Q: The target is a transcription factor zinc-finger domain-containing protein from Gammaproteobacteria: MQCPKCLSDMTVIDYQGIEIDRCSDCFGMFFDHLEKEDLKALEGADSIDIGDEFVGARFNEILDVPCPKCNVKMDHVLHKEPFEIKFESCPQCHGAYFDAGEFRDYMEEEIFDQFQDIVRHIE

The starting binder is an antibody Fv: VH: QVQLQQWGAGLLKPSETLSLTCGVYGESVSSSHWSWVRQPPGKRLEWIGEIRPSGNTIYHPSLKSRVTISLDMSKNQFSLNLTSVTAADTAVYFCARLGPYLLLSFDPWGQGTLVTVSS VL: DIQMTQSPSFVSASVGDRVTITCRASQGGYRYFAWYQQKPGKAPKLVIYASNKLQSGVPSRFSGSGSGTEFTLTISSLQPEDFATYYCQHVGETISFGQGTKLEIK

Folding the sequences together gives this model.
């Protein structure tokens, strides 16, 4: 599986039974079925987002990229209020892609409920 | 194949504004991130800043109060303005493509423009 | 902010020699090193990106390696066209370059 942003290989990470693909170079992450997971049960999951936030911020500007699983163009999800939440979502498999630092930010206590609500309603 | 060509005035007096333009050939300026890098005589390369297709910019903190990088989509160009120049701004100025597929490395580069600020 | 230090600053070597140039970052955890070759009066040329990936059109005698805070460029058998100044580059909040290593013929 190739990273949709930098084309480097992605490595499979297993966190508490959840399979994540993480880019070996830019550290962006792809989740197959994030909408089906109980994110509240994923305590410490922000630690899987090990990438550099400044590198991730530069990749944020690269949009309309293919889903690493389905190879169809992903949609840019953007919600500005009350907290800005953005990521790429596959319209075919509903997978979610996050640039380095994004998932870690959205797991913060203040933002988490909004994040989970958005993920569950992308479908 | 992408090529960059740059132009602008090379001799300035103190307090004037440096203005350089980079033409992008073989790729749309909307397809990549674009940067200016300078090199004072005999010294290291010094990143000035970058602009993204969105128009968003990042500037080196030491220059951010004086620098503007802009896109011109209709001409397929990007530009550098550096205000209030001094002799310390004497350098060769390069434009360069900051490619995401090269993990934020610069390729290609413009040919360079020597800018001399008289003392 | 990340400070980049190259060593050595100067190398005198012969054609056929093996040369290693080191770049050290002031903080660890960053992967995005690139290496550039620059000849007098010319723009830099990308040699290595992503610390260890060879740019298209660059001879295979060039290689990059490293992790954490220390990264190296190696030329396994110098050729006449390899005599130049070499710069490392790192990406963080800003983009930083090393001070350069001048490689001259002995």
């Amino acid at each position: 599986m190739q990273c949709p942003k930098c084309l480097s290989d992605m490595t499979v990470i297993d966190y508490q039974g959840i399979e994540i693909d993480r880019c070996s170079d830019c550290f962006g992450m792809f989740f197959d079925h994030l909408e089906k997971e109980d994110l509240k049960a994923l305590e410490g999951a922000d630690s899987i987002d090990i990438g550099d936030e400044f590198v991730g911020a530069r990749f944020n500007e690269i949009l309309d990229v293919p889903c690493p699983k389905c190879n169809v163009k992903m949609d840019h999800v953007l919600h500005k209020e009350p907290f800005e939440i953005k990521f790429e979502s596959c319209p075919q498999c509903h997978g979610a892609y996050f640039d380095a630092g994004e998932f870690r930010d959205y797991m913060e206590e203040e933002i988490f409920d909004q994040f989970q609500d958005i993920v569950r309603h992308i479908e | 194949q992408v090529q960059l060509q740059q132009w602008g005035a090379g001799l300035l007096k103190p307090s004037e504004t440096l203005s350089l333009t980079c033409g992008v050939y073989g790729e749309s300026v909307s397809s990549s991130h674009w940067s200016w890098v300078r090199q004072p005589p005999g010294k290291r390369l010094e990143w000035i800043g970058e602009i993204r297709p969105s128009g968003n910019t990042i500037y080196h903190p030491s220059l951010k109060s004086r620098v503007t990088i802009s896109l011109d989509m209709s001409k397929n160009q990007f530009s550098l303005n550096l205000t209030s120049v001094t002799a310390a701004d004497t350098a060769v100025y390069f434009c360069a493509r900051l490619g995401p597929y090269l993990l934020l490395s610069f390729d290609p580069w413009g040919q360079g423009t020597l800018v001399t600020v008289s003392s | 902010d990340i400070q980049m230090t190259q060593s050595p600053s100067f190398v005198s070597a012969s054609v056929g020699d093996r040369v290693t140039i080191t770049c050290r970052a002031s903080q660890g955890g960053y992967r995005y090193f690139a290496w550039y070759q620059q000849k007098p009066g010319k723009a830099p040329k990308l040699v290595i990106y992503a610390s260890n990936k060879l740019q298209s059109g660059v001879p295979s005698r060039f290689s990059g390696s490293g992790s954490g805070t220390e990264f190296t460029l190696t030329i396994s058998s110098l050729q006449p066209e390899d005599f130049a100044t070499y710069y490392c580059q790192h990406v963080g909040e800003t983009i930083s370059f090393g001070q350069g290593t001048k490689l001259e013929i002995k």

Where do they meet?

A: A target helix presents F54, V55, R58, F59 and E61, flanked by D52 and I62. Alongside lie the target's loop residues C6, L7, D25 and C26, and F27 on a strand. Binder residues carry HC or LC for heavy or light chain, numbered sequentially along each; unprefixed residues are the target's. All structures and binding changes here are computed predictions, not observations.

Q: The starting binder is the baseline. HC E50 forms a salt bridge with R58, HC Y101 rests on C6 and L7, and LC E93 touches F54 while its backbone hydrogen-bonds to R58. What does HC E50Q/HC Y101F/LC E93W do?

A: It is predicted to be harmful, and no reliable bound structure emerges. Neutralizing the partner of R58 may matter, but the three substitutions cannot be separated.

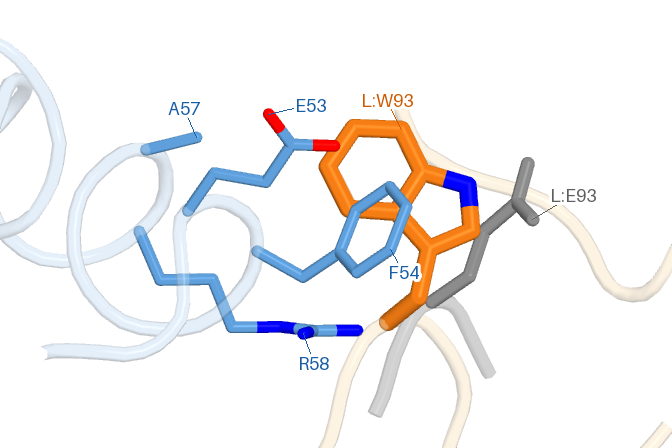
LC E93W is overlaid on the baseline pose near F54 and R58, with the old side chain gray, the new one orange and target residues blue. Throughout, dashed lines are the polar contacts of just the one model drawn; only those that persist from model to model count as bonds in the text.

Q: HC N56 hydrogen-bonds to E61, LC R31 contacts S24, D25 and F27, and LC V91 lies against R58. What about HC N56Y/LC R31Y/LC V91R?

A: This design is expected to reduce affinity. Its placement is uncertain, though removing a positive charge from beside D25 and adding one beside R58 could both be costly.

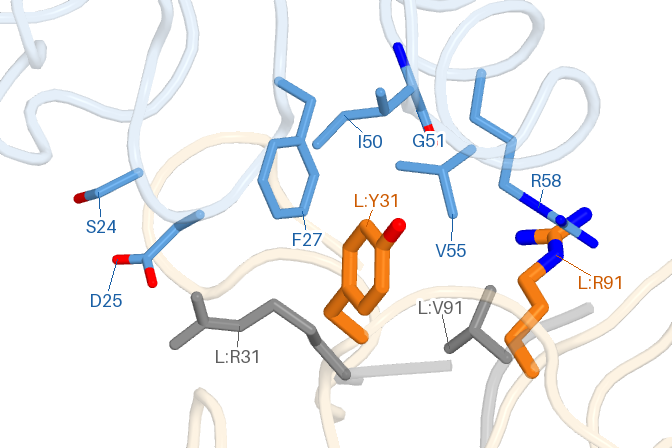
LC R31Y/LC V91R is overlaid on the baseline pose near D25, F27 and R58.

Q: HC E50I/HC Y101L/LC V91L puts aliphatic side chains at two contacts with R58 and one with C6 and L7. How does it fare?

A: It is predicted to be harmful, with no dependable pose. Isoleucine cannot form the salt bridge to R58, which may contribute.

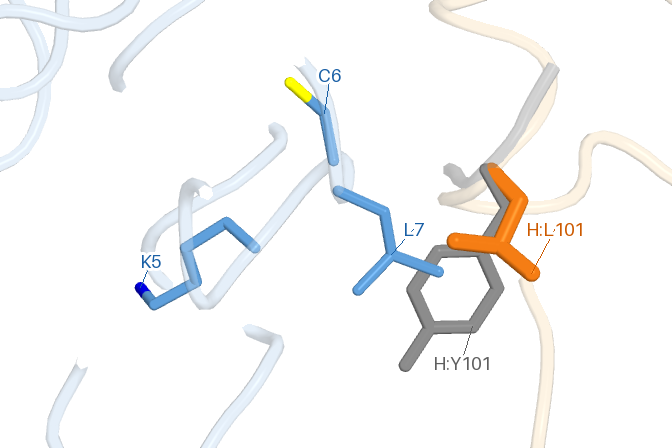
HC Y101L is overlaid on the baseline pose near K5, C6 and L7.

Q: HC S54 hydrogen-bonds to E61. What if it changes along with the partners of R58 and L7, in HC E50Q/HC S54Y/HC Y101D?

A: Reduced affinity is expected, and the new contacts are unresolved. Plausibly, R58 misses its countercharge and aspartate makes a poor neighbor for nonpolar L7.

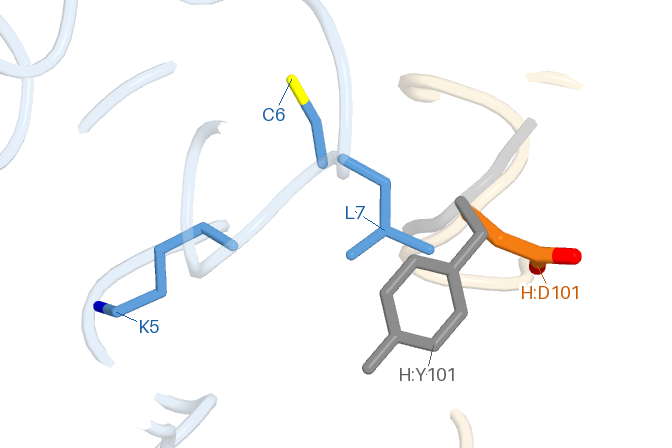
HC Y101D is overlaid on the baseline pose near K5, C6 and L7.

Q: LC K53 forms a salt bridge with D25. What about HC E50K/LC K53R/LC E93L, which also alters contacts with R58 and F54?

A: The combination is predicted to be harmful. There is no trustworthy pose, but lysine at HC 50 would presumably repel R58.

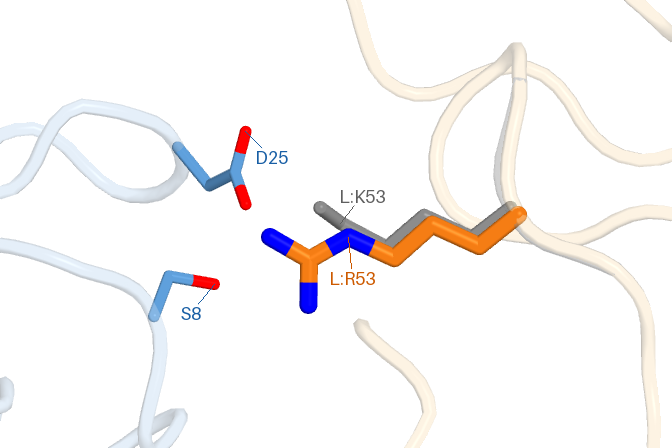
LC K53R is overlaid on the baseline pose near S8 and D25.

Q: HC P100 sits against F59 and I62. What happens when HC E50R/HC P100F/LC R31H replaces it and salt-bridge partners of R58 and D25?

A: That is expected to reduce affinity, again without a settled pose. Every design replacing HC E50 so far fares worse, suggesting that its charge matters, although none changes it alone.

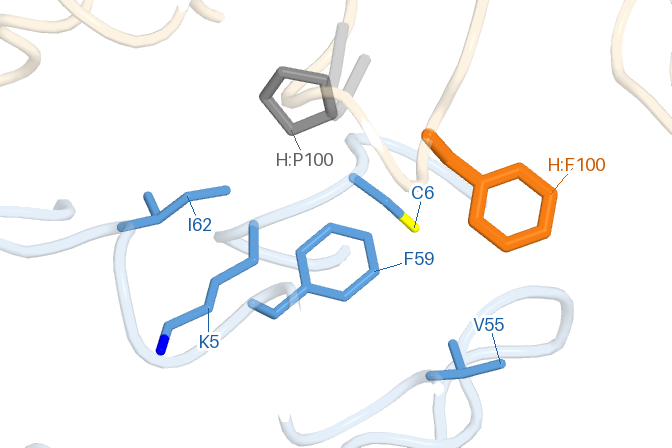
HC P100F is shown near V55, F59 and I62.

Q: HC H33 only grazes R58, E61 and I62. What about HC H33M/HC P100A/HC Y101T, which also shrinks the residues facing F59, I62, C6 and L7?

A: It is expected to enhance affinity greatly and becomes the baseline. HC M33 lies against R58, HC A100 keeps F59 and I62, and HC T101 keeps L7. HC P53 gains contact with E61 and HC L103 with C26, though HC R52 loses its salt bridge to E61. Smaller residues may let the third HC loop settle better, but no single substitution can take the credit.

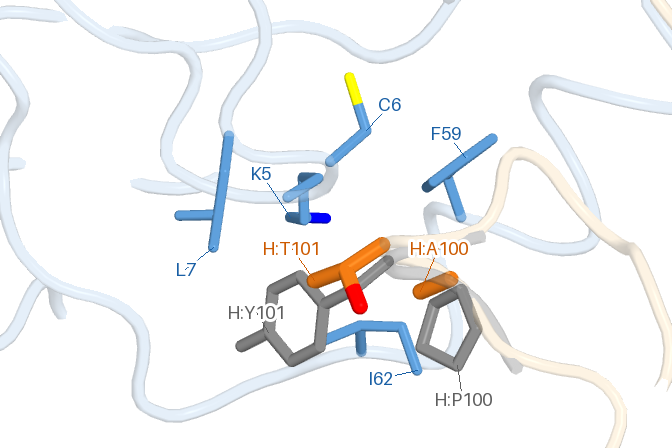
HC P100A/HC Y101T is shown near C6, L7, F59 and I62.

Q: From there, HC A100Q/LC R31N/LC K53Y changes that contact with F59 and I62, plus both positive partners of D25. What follows?

A: It is predicted to be harmful. HC Q100 adds a hydrogen bond to the K5 backbone and LC Y53 makes one to D25, but LC N31 has no lasting contact. The new bonds probably fail to repay two lost salt bridges.

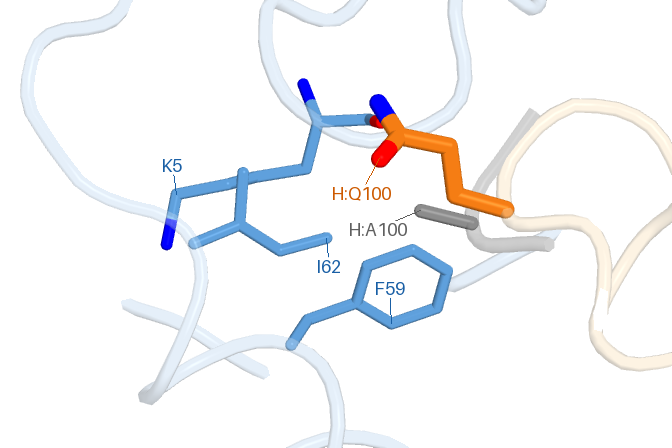
HC A100Q is shown near K5, F59 and I62.

Q: HC T101 touches L7, HC L104 nestles against V55, R58 and F59, and the LC G92 backbone bonds to R58. What about HC T101I/HC L104W/LC G92A?

A: A large reduction in affinity is expected. The binder shifts, HC I101 leaves L7, and HC W104 retains only R58, while the LC backbone bond survives. Tryptophan may be too bulky for this spot on the helix.

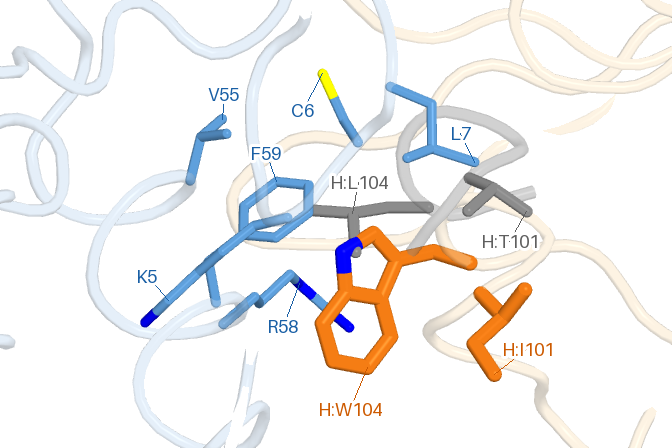
HC T101I/HC L104W is shown near L7, V55, R58 and F59.

Q: And HC T101R/LC Y30L? HC T101 touches L7, while LC Y30 now has no stable contact.

A: This pair is predicted to be helpful and is carried forward. HC R101 still touches L7, LC L30 makes no lasting contact, and LC R31 loses its salt bridge to D25. These contacts do not explain the gain.

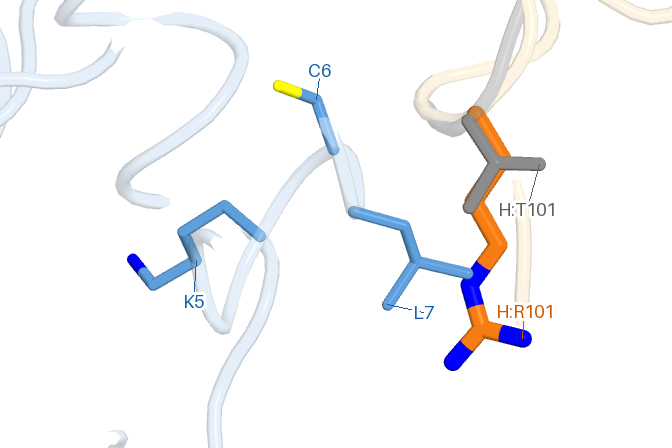
HC T101R is shown near K5, C6 and L7.

Q: HC R52 touches E61 and lies near R58. LC Y32 touches V55 and bonds to the D25 backbone, and the LC G92 backbone bonds to R58. What does HC R52Y/LC Y32Q/LC G92S do?

A: It is expected to enhance affinity, making it the new baseline. HC Y52 keeps E61, LC Q32 keeps V55 and hydrogen-bonds to D52, and LC S92 preserves the backbone bond. LC L30 now reaches F27, and LC R31 pairs with D25 in this model. Less repulsion near R58 and the new bond to D52 may both contribute.

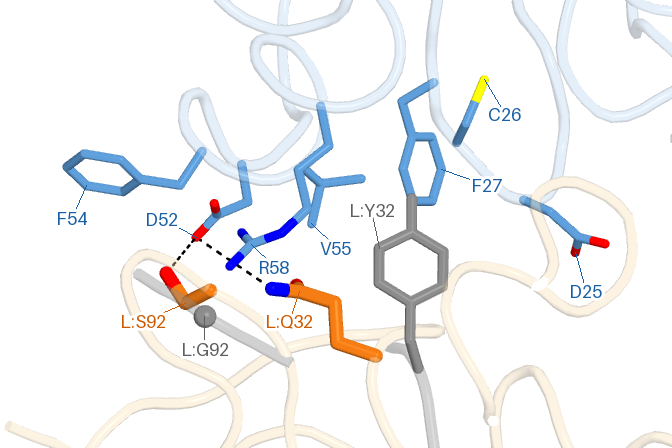
LC Y32Q/LC G92S is shown near D25, D52, V55 and R58.

Q: HC L103 covers D25, C26 and F59, HC L104 covers V55, R58 and F59, and LC S92 bonds to R58. What about HC L103G/HC L104G/LC S92A?

A: It is predicted to be very harmful, with no credible bound arrangement. Two glycines likely strip away central nonpolar packing and loosen the loop.

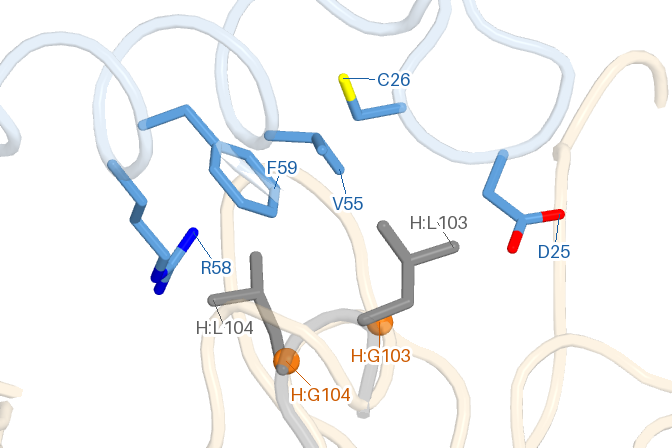
HC L103G/HC L104G is overlaid on the baseline pose near C26, V55, R58 and F59.

Q: HC I58 just brushes R58, as LC A50 does D25. How does HC I58P/HC L104I/LC A50N fare, with an isomer replacing the leucine on the helix?

A: It is expected to reduce affinity sharply. HC I104 keeps the same partners, LC N50 still skims D25, and HC P58 has no stable contact. LC R31 loses D25 and LC L30 loses F27. Proline or isoleucine's branching might distort the binding loops, but the cause is unclear.

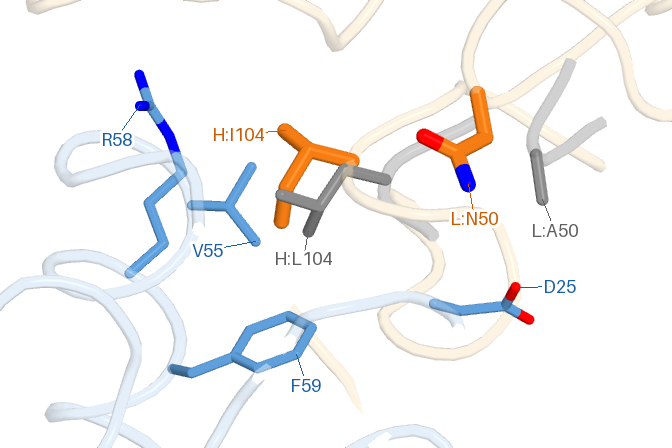
HC L104I/LC A50N is shown near D25, V55, R58 and F59.

Q: What about HC S54K/LC E93L, where the serine bonds to E61 and the glutamate contacts F54 and R58?

A: The pair is predicted to be harmful. LC L93 keeps both contacts, while HC K54 trades E61 for contact with L63 and a salt bridge to D64. LC R31 loses its bridge to D25, so the new pairing may come at the expense of existing ones.

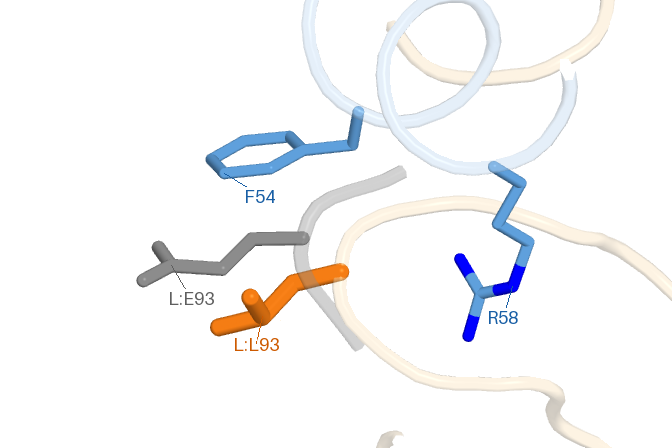
LC E93L is shown near F54 and R58.

Q: HC A100 now only skims K5, C6, F59 and I62. What if HC A100L/HC L104I/LC S92Y changes it along with two partners of R58?

A: Greatly reduced affinity is expected. HC L100 meets F59 and I62, and LC Y92 adds F54, but HC I104 loses F59 and LC Q32 loses its bond to D52. Added bulk around the helix may disturb the central fit.

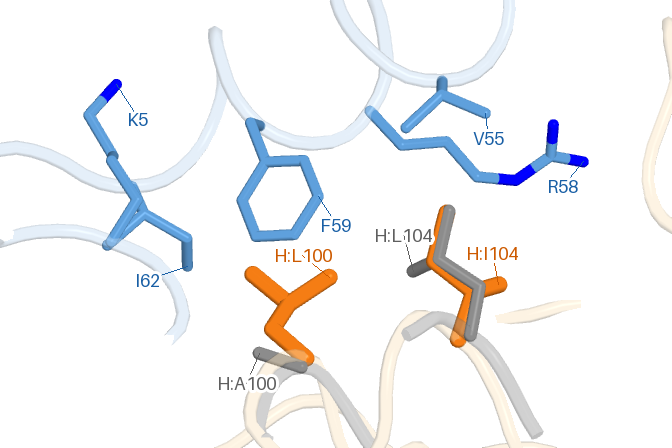
HC A100L/HC L104I is shown near V55, R58, F59 and I62.

Q: HC R101K/HC L103I/HC L104G alters the L7 contact and both leucines on F59. What is the result?

A: It is predicted to be strongly harmful. HC I103 keeps its neighbors and adds C6, but HC K101 only grazes D25 and HC G104 loses hold of the target. The binder shifts toward I62, plausibly because nothing fills the space HC L104 leaves.

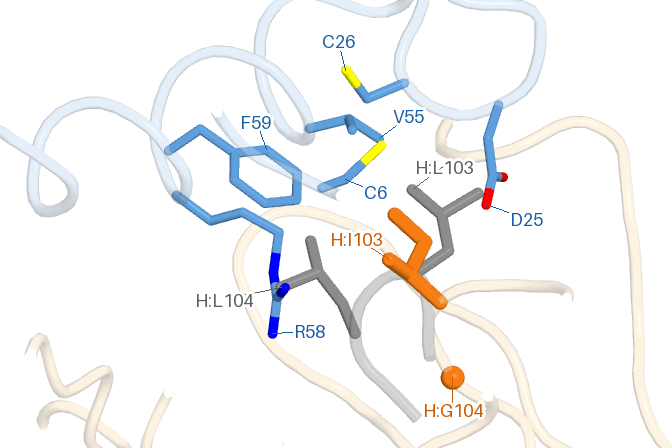
HC L103I/HC L104G is shown near D25, C26, V55, R58 and F59.

Q: And HC L103G/LC V91I, where the leucine covers D25, C26 and F59 and the valine touches R58?

A: This design is expected to reduce affinity substantially. Both new residues make only glancing contact, the binder shifts, and HC Y52 and HC S54 lose their contacts with E61. HC L104 apparently cannot hold the pose without its neighbor, though LC V91I may share the blame.

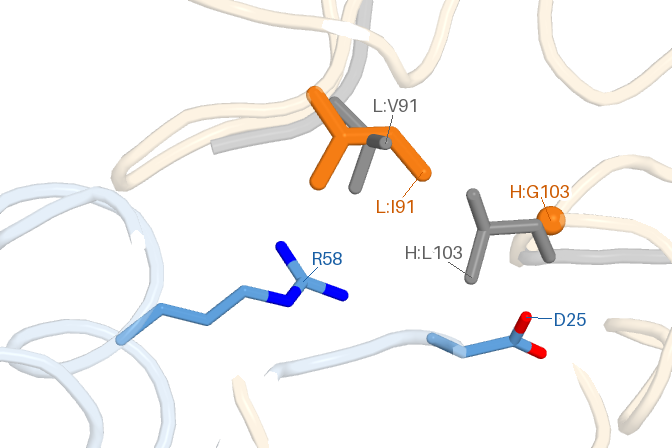
HC L103G/LC V91I is shown near D25 and R58, with the baseline binder overlaid on the new pose.

Q: Which design is best overall?

A: The one carrying HC H33M/HC R52Y/HC P100A/HC Y101R/LC Y30L/LC Y32Q/LC G92S. Together these are expected to enhance affinity greatly over the start, and the interface is confidently modelled.

Its sequence is: VH: QVQLQQWGAGLLKPSETLSLTCGVYGESVSSSMWSWVRQPPGKRLEWIGEIYPSGNTIYHPSLKSRVTISLDMSKNQFSLNLTSVTAADTAVYFCARLGARLLLSFDPWGQGTLVTVSS VL: DIQMTQSPSFVSASVGDRVTITCRASQGGLRQFAWYQQKPGKAPKLVIYASNKLQSGVPSRFSGSGSGTEFTLTISSLQPEDFATYYCQHVSETISFGQGTKLEIK

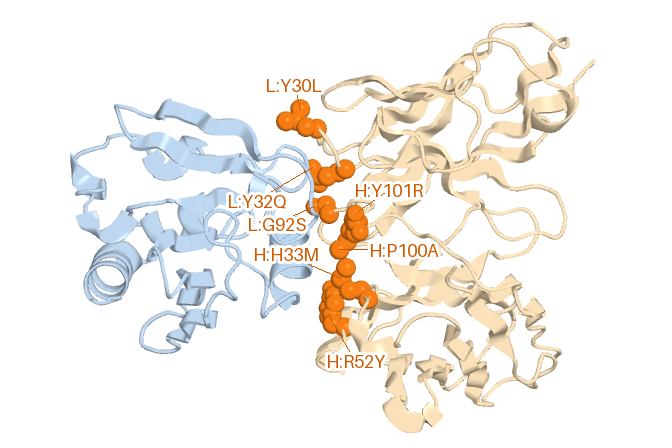
The final complex has the target in pale blue, the binder in pale orange and side chains that differ from the start as orange spheres.

Q: What does this target want from a binder?

A: The predictions favor leucines at HC 103 and HC 104, spanning C26, V55 and F59. Around them, they favor a partner for each target charge: acidic HC E50 and the backbones of LC 92 and LC 93 for R58, basic LC R31 and LC K53 for D25, small polar HC S54 and HC N56 for E61, and LC Q32 for D52. They also lean toward a small residue at HC 100, an uncharged one at HC 52, valine at LC 91, and threonine or arginine at HC 101 against L7.

They disfavor positive charge near R58, removing the partners of D25, and shrinking, enlarging or rebranching the central leucines. Because the substitutions come in groups, each single-position preference remains an inference.